A tryptophan in a loop near the far end of the chain marked this site on acireductone dioxygenase from Panpulmonata. Beside it ran an exposed β-strand, followed by a loop bearing a glutamate, a threonine, a leucine and a proline. The binder was a miniprotein of 68 residues. All structures and outcomes described here were computed, and none was tested by experiment.

Target sequence: MVRAWYHDGADNEPRSHPHMMDPCQFLSLEELNKITGAEYFQFDADTIESNEEYQKLRRERGYKNEDCVELTRETLPNYDEKMEIFYKEHLHEDEEIRFIVDGTGYFDLRTAGSDQWIRIEVTKNDMLIVPAGTYHRFTLDTNEYIKSRRLFTELPKWTPINRPIGDEHPMRLQYLRDMSAAAS

Starting binder: QKIEYKRRIRVRKKKGRWIVKLQYLKDGEWKTQFELNVPGDIEIDYQQFIESFFGIEVEVEEEEEEEQ

Here is the predicted structure of the unmutated complex.
Amino acid sequence: MVRAWYHDGADNEPRSHPHMMDPCQFLSLEELNKITGAEYFQFDADTIESNEEYQKLRRERGYKNEDCVELTRETLPNYDEKMEIFYKEHLHEDEEIRFIVDGTGYFDLRTAGSDQWIRIEVTKNDMLIVPAGTYHRFTLDTNEYIKSRRLFTELPKWTPINRPIGDEHPMRLQYLRDMSAAAS
Amino acid sequence: QKIEYKRRIRVRKKKGRWIVKLQYLKDGEWKTQFELNVPGDIEIDYQQFIESFFGIEVEVEEEEEEEQ
Repeated sequence: MVRAWYHDGADNEPRSHPHMMDPCQFLSLEELNKITGAEYFQFDADTIESNEEYQKLRRERGYKNEDCVELTRETLPNYDEKMEIFYKEHLHEDEEIRFIVDGTGYFDLRTAGSDQWIRIEVTKNDMLIVPAGTYHRFTLDTNEYIKSRRLFTELPKWTPINRPIGDEHPMRLQYLRDMSAAAS
Repeated sequence: QKIEYKRRIRVRKKKGRWIVKLQYLKDGEWKTQFELNVPGDIEIDYQQFIESFFGIEVEVEEEEEEEQ
């Protein structure tokens, strides 16, 4: 079950901790979508290839390219350096679709209106779709393990566009217009 | 704790798509840590991505096409 909450802003604490406010300010999926544009779906990872709803989603959205990555401290050389890279605030030119097959991860998304962080905890069976132009970052929890399938509408573009370079990117500007129109 | 695994990149064509796998050898068994599935008519520098992202250097081993 996916959970989302406002990040507590305690940047002096490890990235792998939950960073919940006290009391925690959880968001519903509807609130998450209104504030960030992120979408959520749930599918059974163990039967995913025969899942008709999953295949329908892929056809309707054009998710025809994919990769699958398994990350552990044991198998990812220079693990800590790589995690710092993933935790740098960035955006992509296309939406980012991640389906969690196993393990746990944190996606932090910037709010469009107030520049706060929302932390989203994803686990097995969770699919998160991050809109193009959304500033976000990624890290693992203290279990230091995730296996995820990523879907693409276009050929994979793995290079992120870091903040602030992305501030003038056309897809960033379009994202902000889209979020502003939805709020009106 | 530093563990160095023997690694390979395996590339094959299946139903007109390229399947690219990064594998490591553990306990006598090749395990897949990354897999890419893309159309066979496109050019992607998957080796450069894999080597940069995973911090490794590895040679590509091409597989023969598999029949279903």

At the outset, the binder's third strand paired with the target's exposed strand, Q33, E35 and N37 making backbone hydrogen bonds to target E70, C68 and E66. Binder Y5, R7, Y24 and K26 gathered around target E74 and T75, while binder L36, I44 and F49 lay against the tryptophan, W158. Each step made one or more swaps in the working design, the best binder found up to then.

The R7I, Q33I and I44M variant of the starting binder lost predicted affinity. Binder R7 in the first strand and Q33 in the third had hydrogen-bonded to target T75, and the loop residue I44 had touched target L155 and W158. The variant settled elsewhere, with I7 at target T159, I33 at I161 and N162, and M44 at N78 and K82. Losing polar side chains around T75 may have freed it, though no swap could be blamed individually.

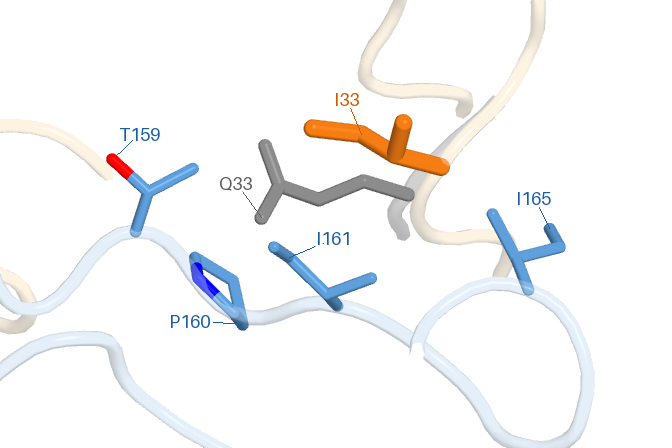
Q33I near target T159, P160, I161 and I165, with the old binder laid onto the new pose, the old side chain gray, the new one orange and target residues blue. Dashes in these pictures mark polar contacts in a single prediction; the description keeps to bonds found in a majority of the models.

Together, R17S, Y24R and I56V seemed to diminish modelled affinity greatly. In the second strand, R17 had hydrogen-bonded to target K64 and N65, and the Y24 ring had rested on target T75; I56, in a loop, had only grazed target P77. The variant could not be placed reliably, so the share of each swap remained unknown.

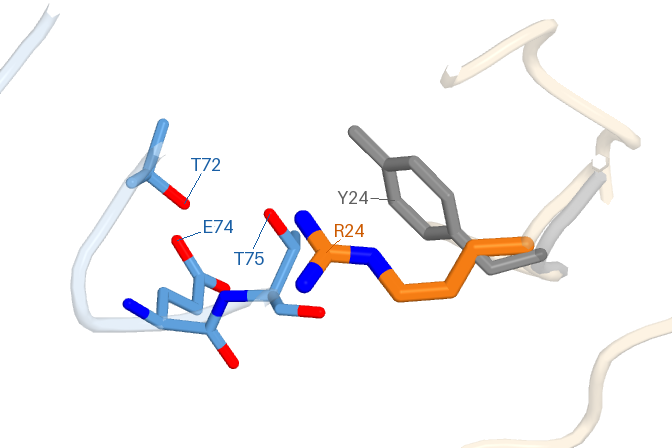
Y24R laid onto the earlier pose, beside target T72, E74 and T75.

When F53W was put into the binder's helix, predicted affinity fell. The phenylalanine had nestled against target L71 and F86. Tryptophan kept F86 and the backbone hydrogen bond to target K82 but gave up L71, and binder I44 parted from target L155. The larger ring probably fitted poorly and shifted its surroundings.

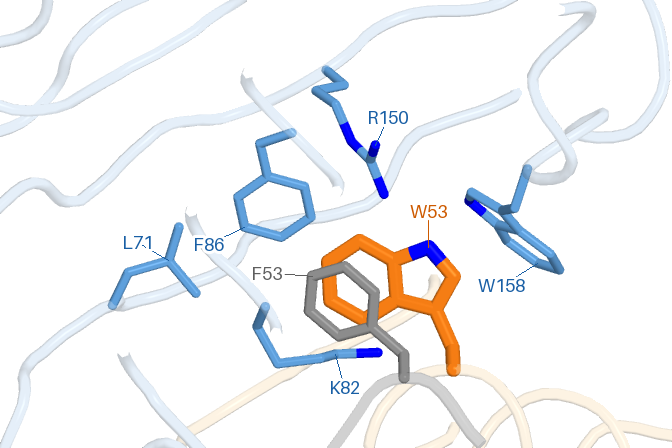
F53W among target L71, K82, F86, R150 and W158.

What N37D did, in essence, was reduce predicted binding. Binder N37 had paired through its backbone with target E66 and lain against that residue. Aspartate found no lasting partner, and the binder moved to another pose. A negative charge so near target E66 and D67 may have been repelled.

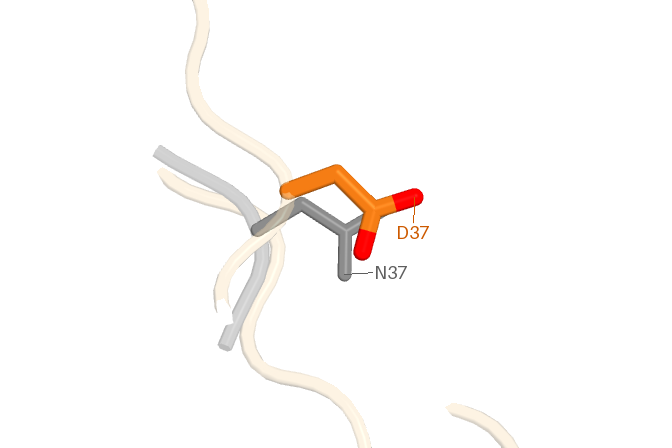
N37D, with the old binder laid onto the new pose and no target residue near enough to draw.

With R17E, the expected affinity decreased. The long arginine had reached the backbone of target K64 and hydrogen-bonded to N65. Glutamate held neither, and the pose again changed. Its side chain cannot donate hydrogen bonds as arginine does, and its charge presumably suited this acidic end of the target strand poorly.

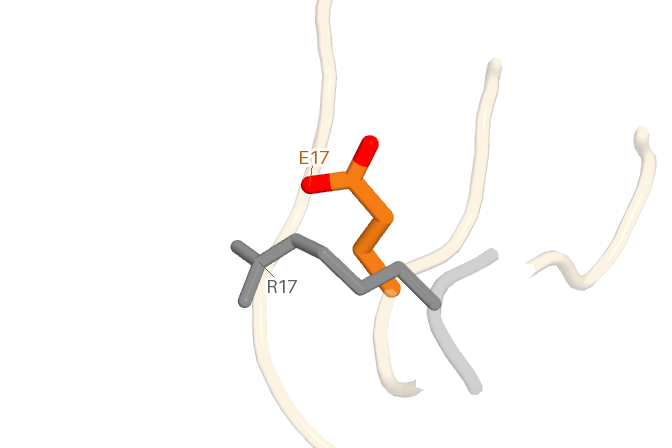
R17E, with the old binder laid onto the new pose and no target residue within drawing range.

With L36Y in place, the binder roughly matched the working design in predicted affinity. Leucine in the third strand had touched target W158, and tyrosine reached P156 as well. There was apparently room for a ring but little reward for it, and the swap was not kept.

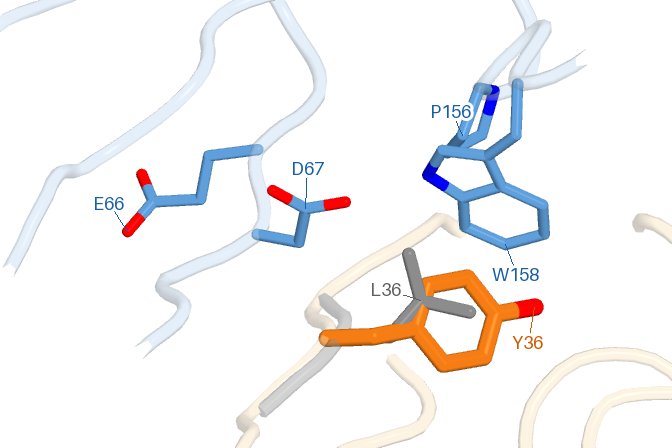
L36Y beside target E66, D67, P156 and W158.

The T32Q variant suffered a large loss of predicted affinity. Binder T32 had only brushed target E70, yet with glutamine no dependable pose emerged. The contacts did not explain this. Threonine favors β-structure, so it may have steadied the third strand just before the paired segment.

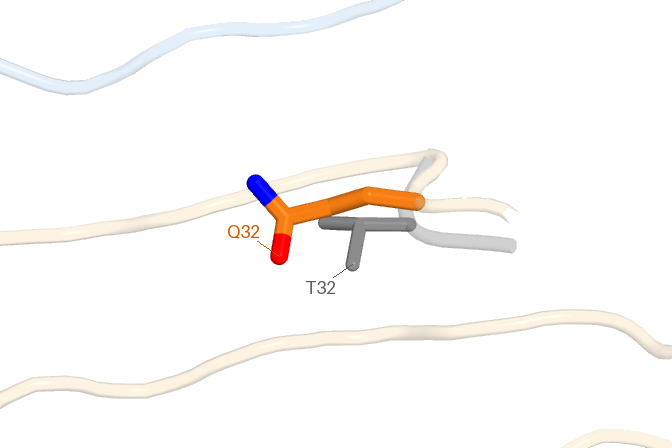
T32Q, with no target residue close enough to show.

I3V, Q33E and F54W in combination appeared to diminish computed affinity sharply. Binder I3, near the N-terminus, had touched target E74, Q33 had bonded to target E70 and T75, and F54 in the helix had covered target V69 and L76. The variant's position was left uncertain. An acid near E70 or an oversized ring could have been responsible, but the step did not separate them.

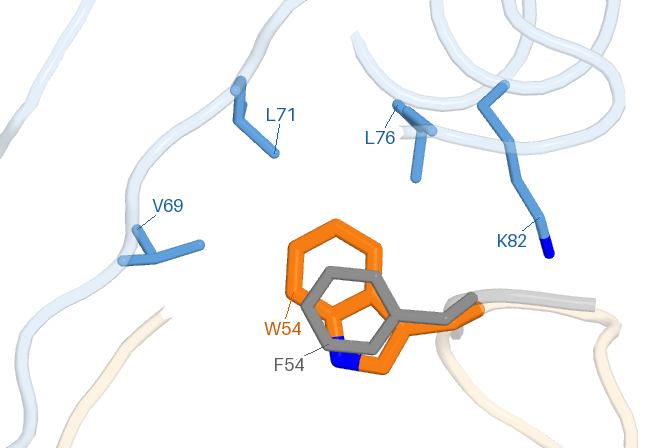
F54W laid onto the earlier pose, among target V69, L71, L76 and K82.

When R7P was introduced, predicted affinity fell steeply. The arginine had hydrogen-bonded to the backbone of target T75, and the proline variant had no trustworthy pose. Proline lacks both that reach and a backbone amide hydrogen, so it may have disrupted the binder's first strand as well as the contact.

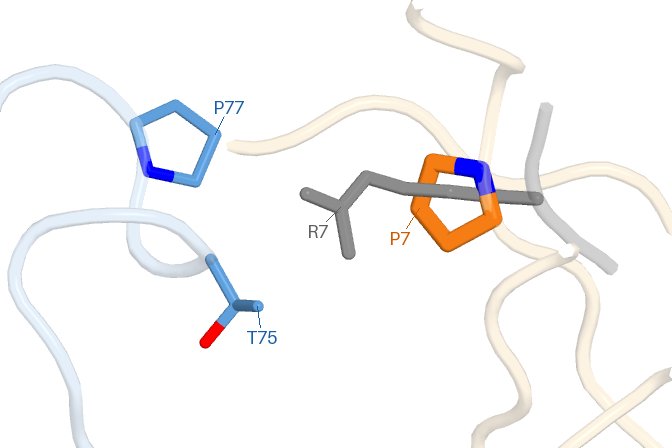
R7P laid onto the earlier pose, next to target T75 and P77.

What K2N did was boost predicted binding. Neither lysine nor asparagine at this N-terminal loop position stayed in touch with the target, so the contacts offered no explanation. The variant became the working design.

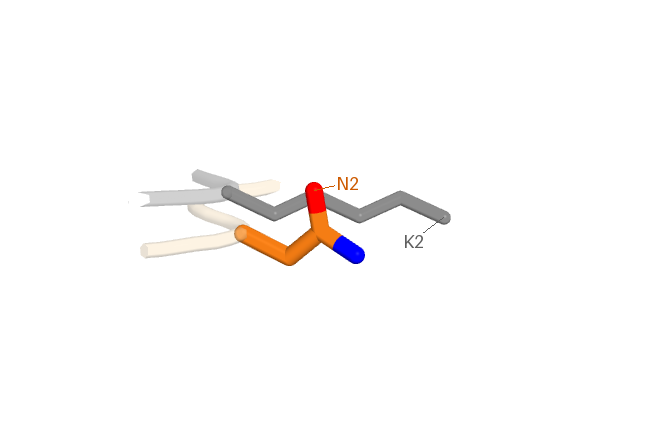
K2N, with no target residue near enough to appear.

In the case of F54L, the expected affinity decreased. In the working design the F54 ring lay on target L76, whereas leucine touched P77 instead. Binder Q33 picked up a hydrogen bond and close contact with target T75, but these did not compensate. The smaller side chain probably covered this nonpolar patch less well.

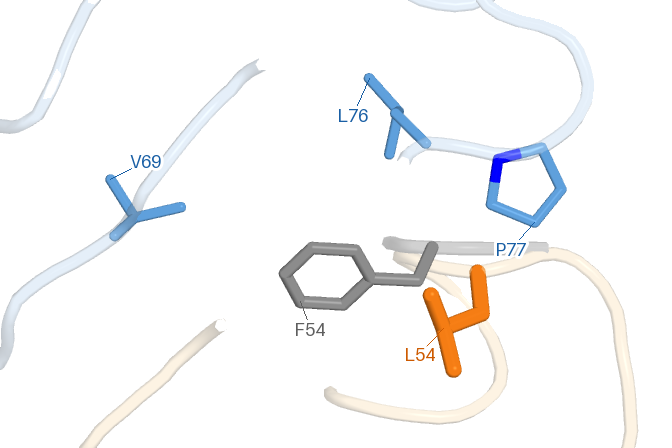
F54L facing target V69, L76 and P77.

With F53Q in place, the binder about equalled the working design in modelled affinity. Glutamine retained the backbone bond to target K82 but left L71 and F86, and binder S52 lost its own bond to K82. Meanwhile binder Q33 traded a bond to the backbone of target T75 for bonds to the T75 side chain and the E70 backbone. The ring thus seemed dispensable, although the swap was not adopted here.

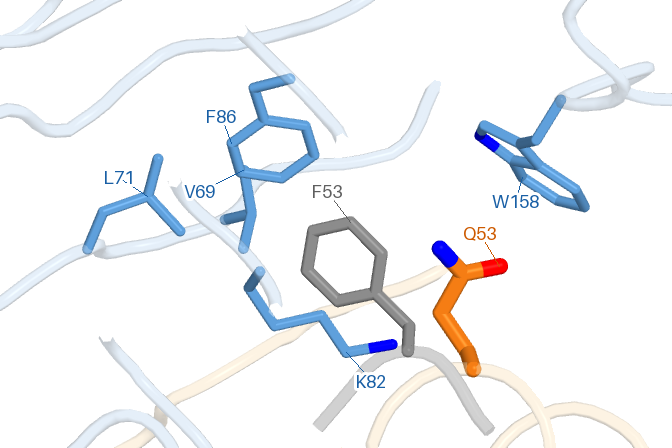
F53Q among target V69, L71, K82, F86 and W158.

The F34Y, N37S and F53Q variant gained predicted affinity. In the third strand, Y34 preserved the phenylalanine's contacts with target D67 and V69, added a hydrogen bond to D67 and reached W158. S37 maintained the pairing with target E66 without bringing in a charge. Q53 also met W158, which binder L36 no longer touched, and binder Q33 and S52 changed partners as in the previous step.

Since F53Q alone had been neutral, the gain presumably required at least one of the other swaps. A tyrosine hydroxyl offered to an aspartate was an attractive explanation, but it was never tested in isolation. All three swaps joined K2N in the working design.

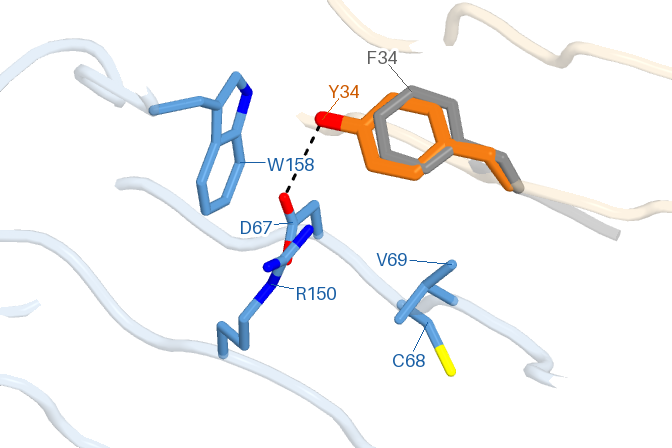
F34Y beside target D67, C68, V69, R150 and W158.

N2L, R7L and E35N together seemed to diminish predicted affinity. Binder position 2 remained out of contact, and N35 paired with the backbone of target C68 just as E35 had. Leucine at position 7, however, lost the arginine's bond to target T75 and its contact with P77, while binder Q33 gained a bond to the backbone of target L76. R7L was the visible suspect, but position 2 had already mattered without touching the target.

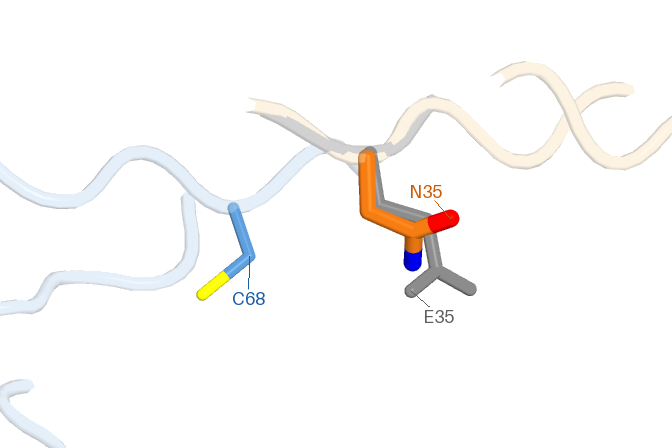
E35N opposite target C68.

When I44V was put into the binder, predicted affinity held about level. The shorter loop residue no longer reached target L155. At target N65, binder R17 gained a hydrogen bond and binder V38 lost contact. The touch of I44 on L155 appeared to be worth little, and the working design stood.

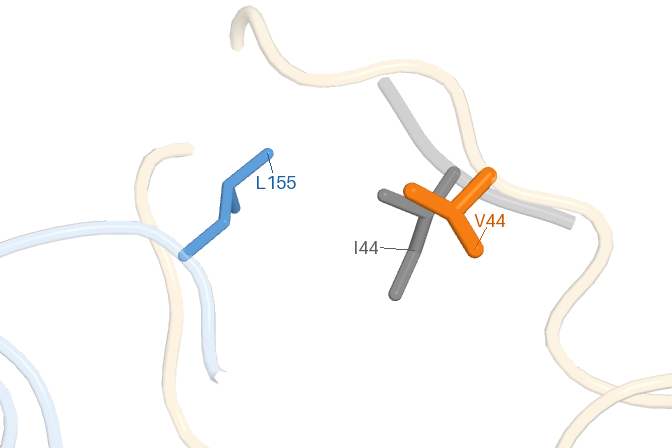
I44V near target L155.

What I44L did was leave computed binding much as it was. Leucine, equal in size to isoleucine but differently branched, also fell away from target L155, and binder R17 again bonded to target N65. This supported a peripheral role for position 44, and isoleucine stayed.

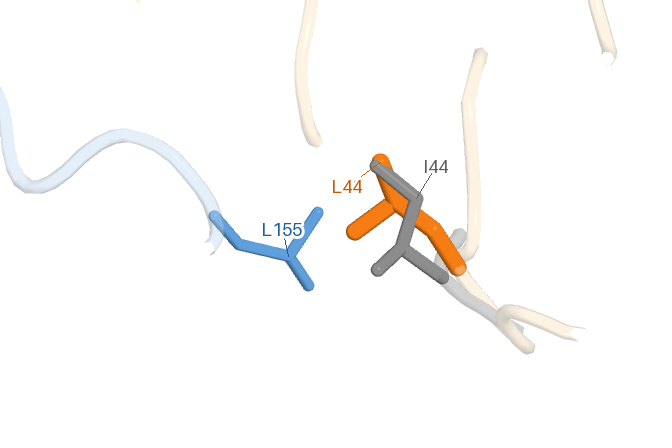
I44L near target L155.

With E35D, L36M and Q53E combined, the expected affinity stayed about the same. Binder D35 preserved the pairing with target C68, M36 kept target D67 but lost P156, and E53 exchanged contact with target W158 for a salt bridge to K82. Binder R17 gained its bond to target N65, while V38 left N65 and I44 left target L155. Gains and losses may have cancelled, and none of these swaps was carried forward.

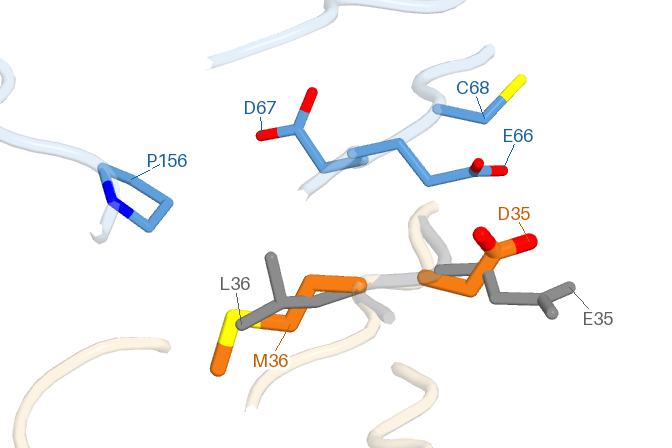
L36M and E35D beside target E66, D67, C68 and P156.

The best design overall carried K2N, F34Y, N37S and F53Q. Its predicted binding was far better than that of the starting binder, and its interface was modelled with confidence.

Final binder: QNIEYKRRIRVRKKKGRWIVKLQYLKDGEWKTQYELSVPGDIEIDYQQFIESQFGIEVEVEEEEEEEQ

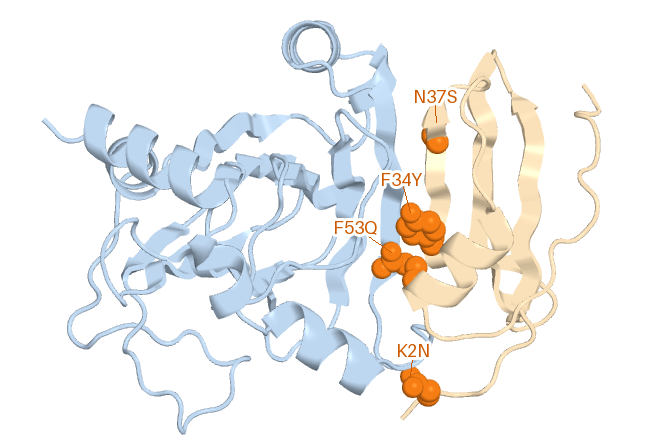
The final complex, with the target pale blue, the binder pale orange and the side chains that differ from the start shown as orange spheres.

The predictions favored a binder whose positions 33, 35 and 37 paired backbone to backbone with target E70, C68 and E66. Along that strand they favored glutamine at 33 to bond with target T75, tyrosine at 34 to span target D67, V69 and W158, and a small neutral residue at 37. Arginines at binder positions 7 and 17 reached the target backbone at T75 and K64. Around target E74 and T75, binder Y5 and Y24 supplied rings and K26 a salt bridge, though none was varied alone. Phenylalanine at binder position 54 suited the nonpolar patch of target V69, L76 and P77, and binder F49 remained against W158.

Binder positions 36 and 44 accepted other hydrophobic side chains, and 53 accepted a polar one near target K82. The predictions disfavored acids at binder positions 17 and 37, proline at 7, tryptophan at 53 and leucine at 54. They also preferred asparagine to lysine at 2 and threonine to glutamine at 32, a reminder that residues making little or no contact could still shape the outcome.